The binder covers a surface of a YCII-related domain-containing protein formed by a helical stretch, neighboring strands and their loops, where hydrophobic and acidic residues mix with glycines.

Target sequence: MRVIVMVKATGDSEAGLMPEPEMFEAMGRFNEELMAAGILKAGDGLKPSAHGARVRFDGKSRSVTPGPFGPAEELVAGFWLWEVRDLEEAIDWVKRCPNPMPGPSDIEIRPLYEMEDFGDALPPDVAAQEAEHRRRLDS

Starting minibinder, 63 residues: MRRRRVTVEEYRRHYRRFLRALREAQERGDEELAQLLKEALWNFGAQPSFSAIEEVWERVERR

Predicted starting complex, target first:
């Protein structure tokens, strides 16, 4: 199963404060373990939300609100995409992750939808189209 | 920026190169370069492909 693993922001990360070298050293070793296990599929760091925007959809209306946003702990500072057996495996790996923030922080794990979640609810031609699309994205 | 997957050994080598450069920049008080290298480690250190690594390294060397 695939999971998105979200490093939640903090007040410090939203202010642009970066970790010290010892945190990066520990994180590098953790990422090596993920890669060696074949778990790490993708990942990126995000800029503070002041660099971003929201677009609100309301009927035909589209309104733009520039960042920053809050509360910081509801925002994302970075993410991974992992391939794991189940949620318990993902939780076990995250427990081994060094804290990426200088103080208390959260890492949120969310399962992605897989075709198995839909069973026979999809028409056969739709299911075949979605499977083909998935293979193209994975290559 | 090109995307290709790197081996664990390639990842380790590139990551250690950036980390060493960060420590050196901090030792000489180059705070602007130290901040740039932290941003690079935050972003590229999470990627299974260091596809932009040479472009980032060229920018580091110009400082």

All structures and effects on binding here are a prediction model's presumably sensible guesses, not measurements. Each candidate mutates the template, the best binder so far. Mutations are in the binder, and the residues they touch are the target's.

What does R12E+L22F+E39D+L41V do? Binder Arg12 forms a salt bridge with target Glu32, while the other three touch Pro21, Met18 and Phe24.

Prediction: The candidate comes out far behind and cannot be placed reliably. Repulsion from target Glu32 may contribute.

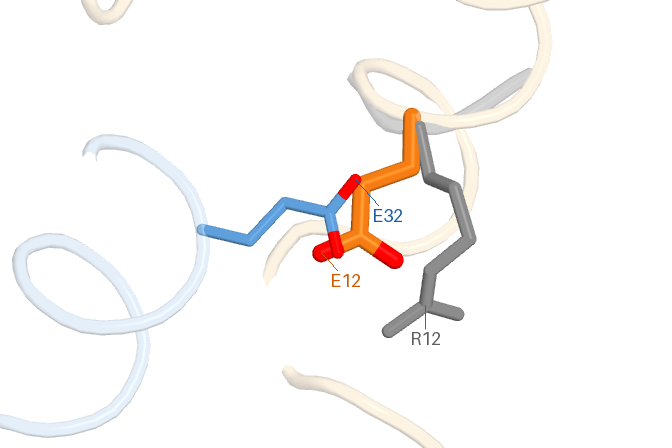
R12E overlaid on the earlier pose, with the old side chain gray, the new one orange and target Glu32 blue. Throughout, dashed lines are the polar contacts of just the one model drawn; the text counts only contacts that most of the models share.

How does Y11F+Y15W+E39V+A46F fare? The tyrosines hydrogen-bond to target Asn31 and the Phe24 backbone; binder Glu39 touches Met18, and Ala46 touches Gly43 and Asp44.

Prediction: Predicted binding is improved, and this becomes the template. Binder Phe46 reaches across target Val7, Gly43 to Gly45 and Gly78 to Trp80, probably filling space the glycines leave open. Trp15 keeps the backbone bond and adds target Met27, Phe11 loses its bond but adds Gly28, and Val39 retains Met18. No single mutation can be credited.

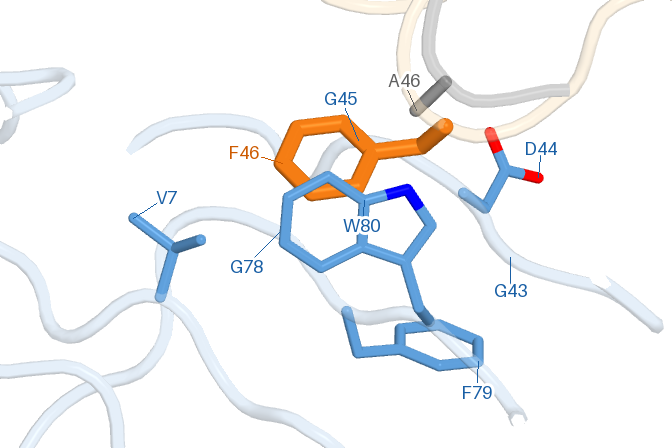
A46F among target Val7, Gly43 to Gly45 and Gly78 to Trp80.

What follows from R5L+F18M? Binder Arg5 grazes target Lys41, and Phe18 has no lasting contact.

Prediction: The pair is computed to be favorable and is kept. Leu5 rests against target Leu40 and Lys41, plausibly adding nonpolar contact, while binder Met18 stays off the interface.

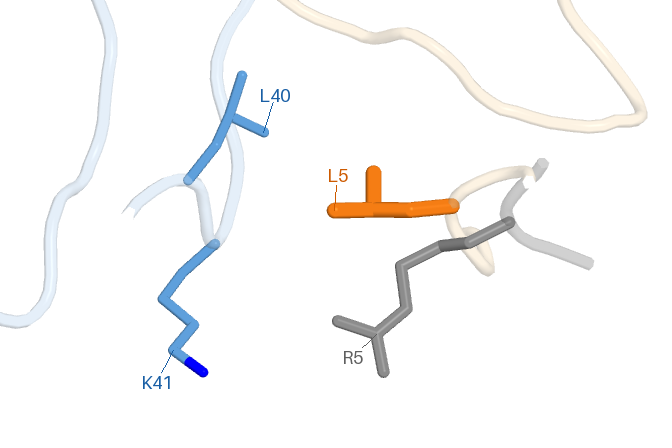
R5L beside target Leu40 and Lys41.

What about F11R+F46T? Binder Phe11 lies along the target helix from Gly28 to Met35, and Phe46 covers the strands.

Prediction: Predicted binding is greatly reduced. Arg11 only brushes the helix and Thr46 retains just target Gly43, suggesting that neither replaces an aromatic ring's packing.

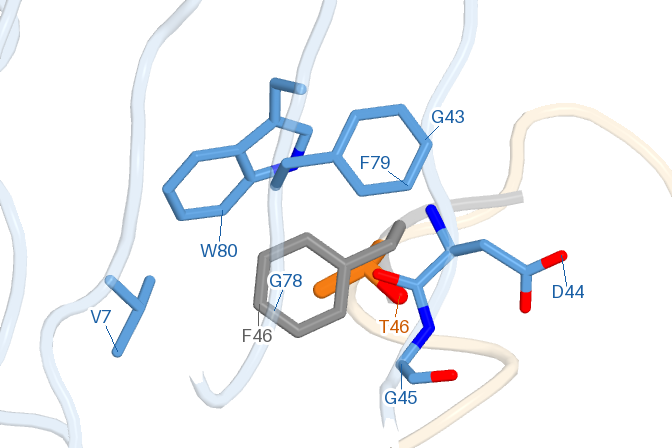
F46T with target Val7, Gly43 to Gly45 and Gly78 to Trp80.

How does L5S+K38Y compare? Binder Leu5 touches target Leu40 and Lys41; Lys38 touches Met18 and Phe24 and pairs with Glu20.

Prediction: It comes out behind. Ser5 disengages, and Tyr38 meets target Met18, Pro19 and Phe24 without the salt bridge. Either loss could matter.

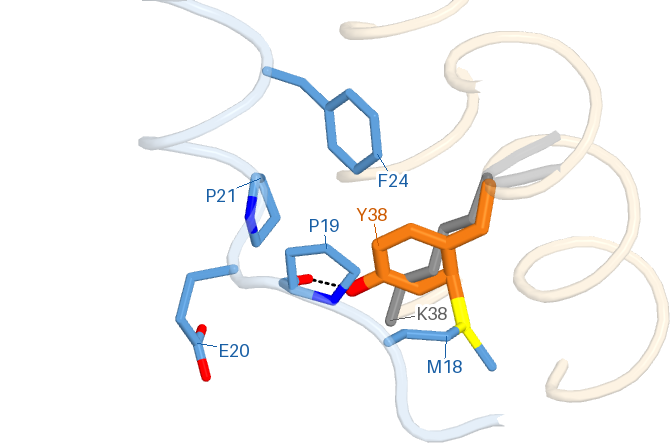
K38Y near target Met18, Pro19, Glu20 and Phe24.

What happens with R12P+L19F+L22M+L41R? Binder Arg12 pairs with target Glu32, and the leucines cover Pro21, Phe24 and Glu25.

Prediction: The set is computed to be highly unfavorable, with no dependable binding arrangement. Proline may disrupt the first helix, and arginine may bury a charge against target Phe24.

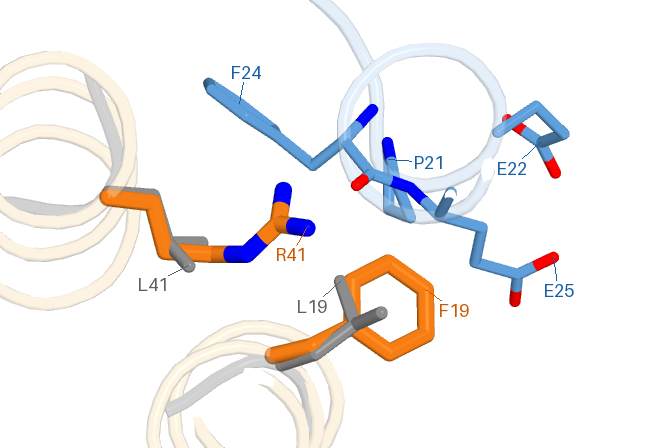
L19F+L41R overlaid on the earlier pose, with target Pro21, Glu22, Phe24 and Glu25.

Where does L5R+W15Y+Q26A+F46A land? Binder Leu5 and Phe46 sit around the strands, Trp15 on the target helix, and Gln26 hydrogen-bonds to Glu20.

Prediction: It falls behind the template. Tyr15 loses target Met27, Ala46 reaches only Gly43 and Asp44, and binder Arg5 and Ala26 make little or no contact. Thinner packing is a likely cause.

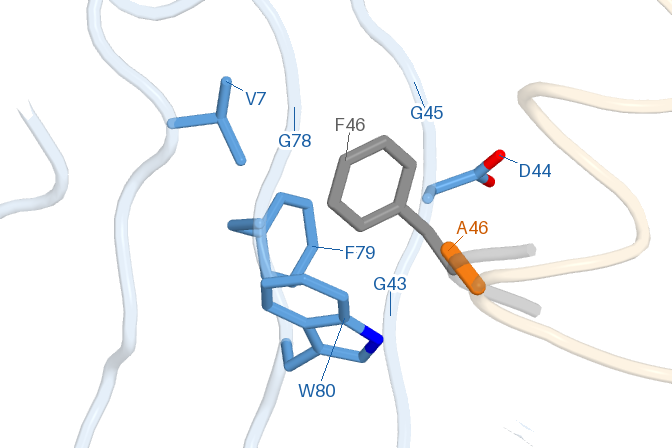
F46A facing target Val7, Gly43 to Gly45 and Gly78 to Trp80.

What is the effect of L19N+L22E? Both leucines touch target Pro21, and Leu19 also touches Glu25.

Prediction: Predicted binding is reduced. The polar replacements merely skim target Pro21, whose ring probably prefers nonpolar neighbors. Binder Gln26 and Lys38 also lose their bonds to Glu20.

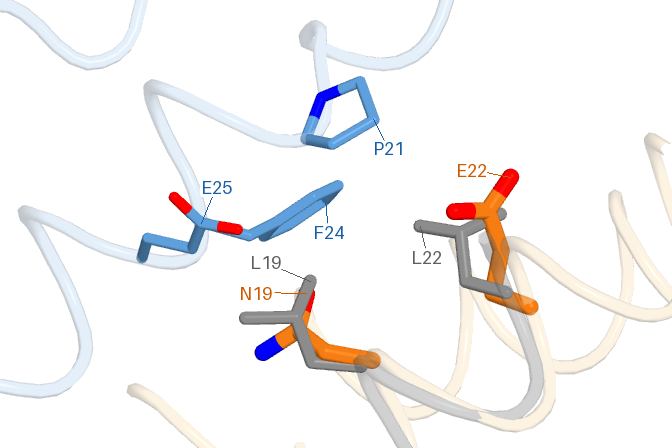
L19N+L22E around target Pro21, Phe24 and Glu25.

How does A21L+Q47N fare? Binder Ala21 has no regular contact; Gln47 touches target Asp44 and bonds to the Gly43 backbone.

Prediction: The candidate comes out ahead and becomes the template. Asn47 keeps only target Asp44, Leu21 stays off the interface, and binder Leu19 gains Phe24. These contacts do not clearly explain the gain.

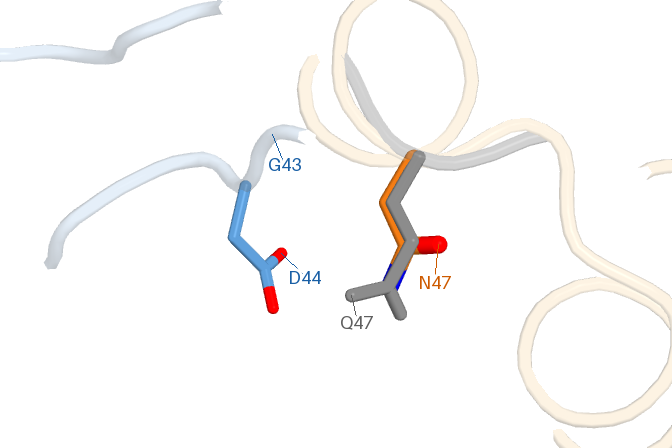
Q47N beside target Gly43 and Asp44.

What does L41Y+P48L do? Binder Leu41 rests on target Phe24, and Pro48 on Met35 and Leu40.

Prediction: Predicted binding is sharply reduced. Both positions keep their partners, and Tyr41 adds a bond to the target backbone, so contacts explain little. Crowding or lost loop rigidity is possible.

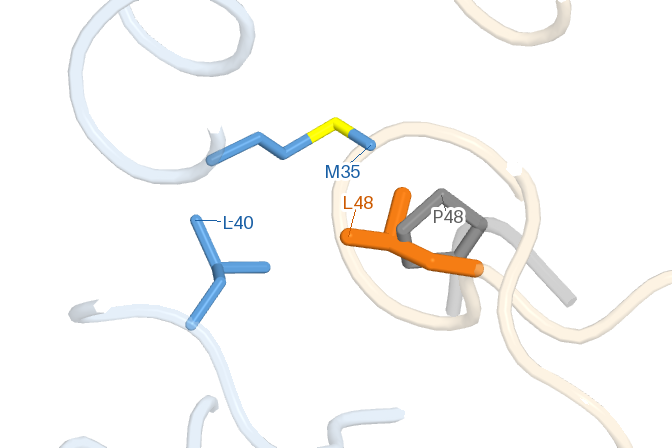
P48L against target Met35 and Leu40.

What about M1K+L5V+R23L+L41K? Binder Met1 is free, Leu5 touches target Leu40 and Lys41, Arg23 pairs with Glu22 and Glu25, and Leu41 touches Phe24.

Prediction: The combination is computed to be unfavorable. Val5 only grazes target Met35, Leu23 cannot form the salt bridges, and binder Lys41 brings a charge to Phe24; any could contribute. Lys1 remains free.

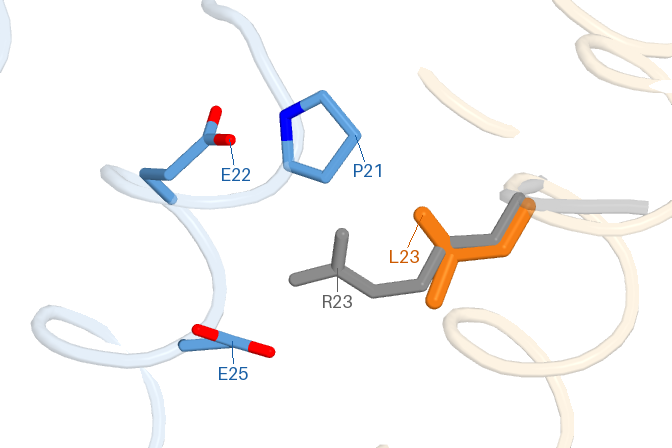
R23L near target Pro21, Glu22 and Glu25.

How does L19V+K38Q+V39I+N43R compare? The first three sites contact the target between Met18 and Glu25, while binder Asn43 brushes Asp44 and Gly45.

Prediction: Predicted binding is essentially unchanged, and the template stays. Gln38 trades the salt bridge to target Glu20 for a Pro19 backbone bond. Arg43 pairs with Asp44, perhaps offsetting lighter packing by binder Val19 and Ile39.

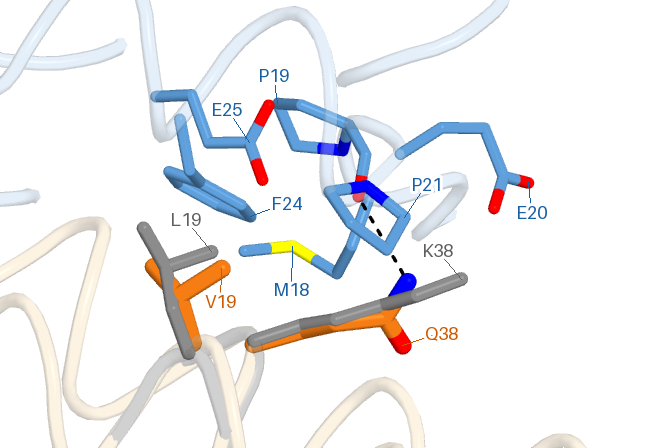
K38Q+L19V with target Met18 to Pro21, Phe24 and Glu25.

What follows from R2M+L5H? Binder Arg2 has no stable partner, and Leu5 touches target Leu40 and Lys41.

Prediction: The candidate comes out about level and is not kept. Met2 stays free and His5 preserves both contacts, so leucine appears not to be essential.

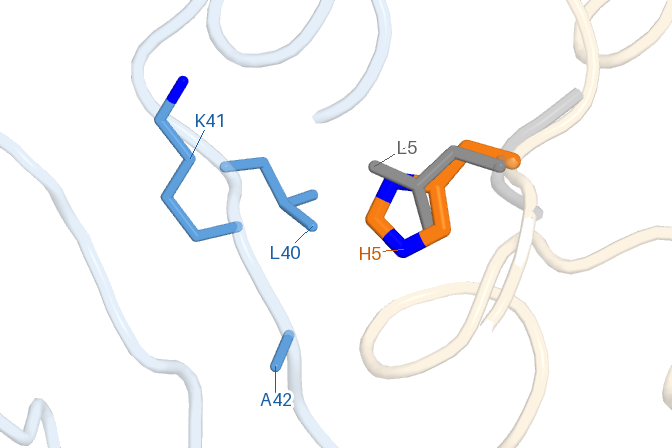
L5H beside target Leu40, Lys41 and Ala42.

Where does L5F+R23E+Q26R+P48N land? Binder Leu5 and Pro48 share target Leu40, Arg23 pairs with Glu22 and Glu25, and Gln26 bonds to Glu20.

Prediction: It comes out behind. Arg26 gains a salt bridge to target Glu20 and Asn48 keeps proline's partners, but Phe5 loses Leu40. Binder Glu23 disengages, probably repelled by the target's glutamates.

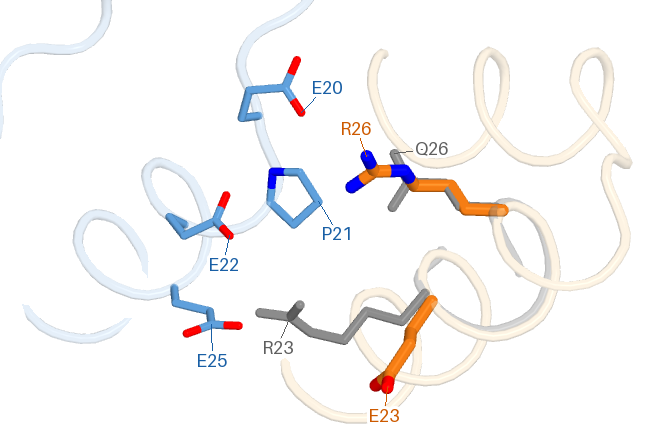
Q26R+R23E near target Glu20, Pro21, Glu22 and Glu25.

What happens with L19F+G45P? Binder Leu19 touches target Pro21, Phe24 and Glu25; the backbone of binder Gly45 bonds to Asn31 and Trp80.

Prediction: The pair is computed to be strongly unfavorable. Pro45 keeps both bonds and presses on target Met27 and Asn31, while Trp15 loses Met27 and Phe19 retains only Pro21. Proline may distort the second helix, or the added bulk may displace neighbors.

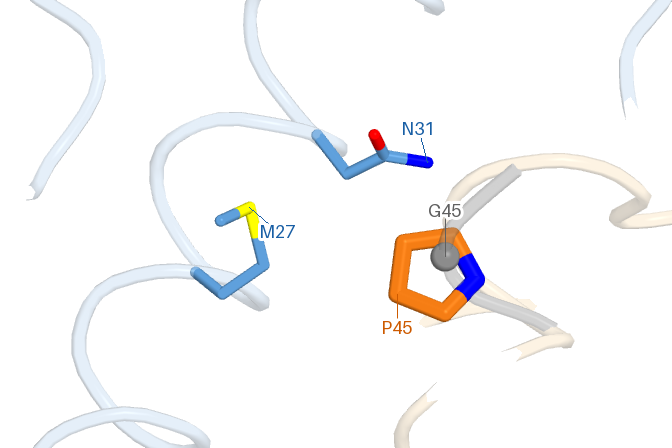
G45P against target Met27 and Asn31.

What is the effect of F46W+P48K? Binder Phe46 covers the strands and shares a backbone bond with target Gly43; Pro48 touches Met35 and Leu40.

Prediction: Predicted binding is reduced. Lys48 adds a bond to target Asn31, but Trp46 loses Gly43 and Phe79. The larger ring may fit less well, or the loop may need proline.

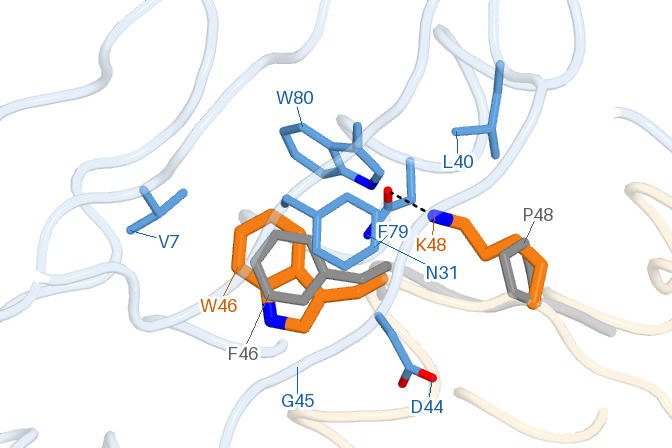
F46W+P48K among target Val7, Asn31, Leu40, Asp44, Phe79 and Trp80.

How does W15F+F46A fare? Binder Trp15 bonds to the target's Phe24 backbone and touches Met27 and Gly28, while Phe46 spans the strands.

Prediction: This candidate comes out behind. Phe15 lacks the hydrogen bond and misses target Met27, and Ala46 gives up Val7 and Gly78 to Trp80. Both losses plausibly count.

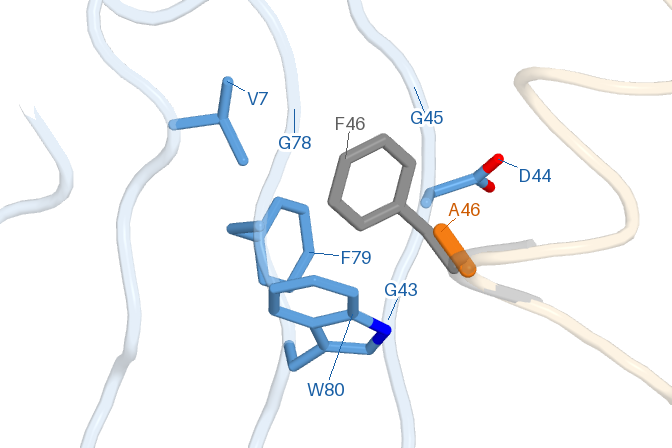
F46A opposite target Val7, Gly43 to Gly45 and Gly78 to Trp80.

The best design carries R5L+Y11F+Y15W+F18M+A21L+E39V+A46F+Q47N and comes out far ahead of the start in the prediction, with a confidently modelled interface.

Final sequence: MRRRLVTVEEFRRHWRRMLRLLREAQERGDEELAQLLKVALWNFGFNPSFSAIEEVWERVERR

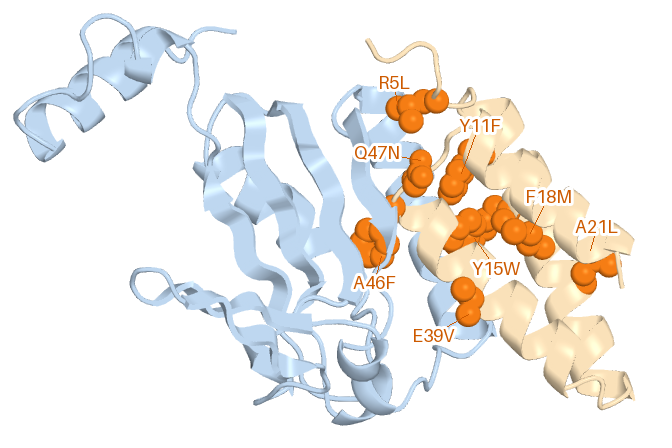
The final complex, target pale blue and binder pale orange, with mutated side chains as orange spheres.

The predictions favor a hydrophobic center with polar partners around it, although grouped mutations leave individual roles uncertain. Binder Phe46 covers the glycine-rich strands, while Phe11 and Trp15 lie along the target helix, the tryptophan also donating a hydrogen bond. Binder Trp42, never varied, reaches from target Met18 and Phe24 to Ala77 and Met101. Leucines at binder positions 19, 22 and 41 suit target Pro21 and Phe24, and leucine or histidine at 5 suits Leu40 and Lys41. At the rim, binder Arg12 and Arg23 complement target glutamates, supported by polar side chains at 26 and 38.

The predictions also favor keeping binder Gly45 and Pro48. They argue against acids facing the target's glutamates, charged or bulky replacements for Leu41, and small residues at 46. An extra hydrogen bond or salt bridge is no guarantee of better predicted binding.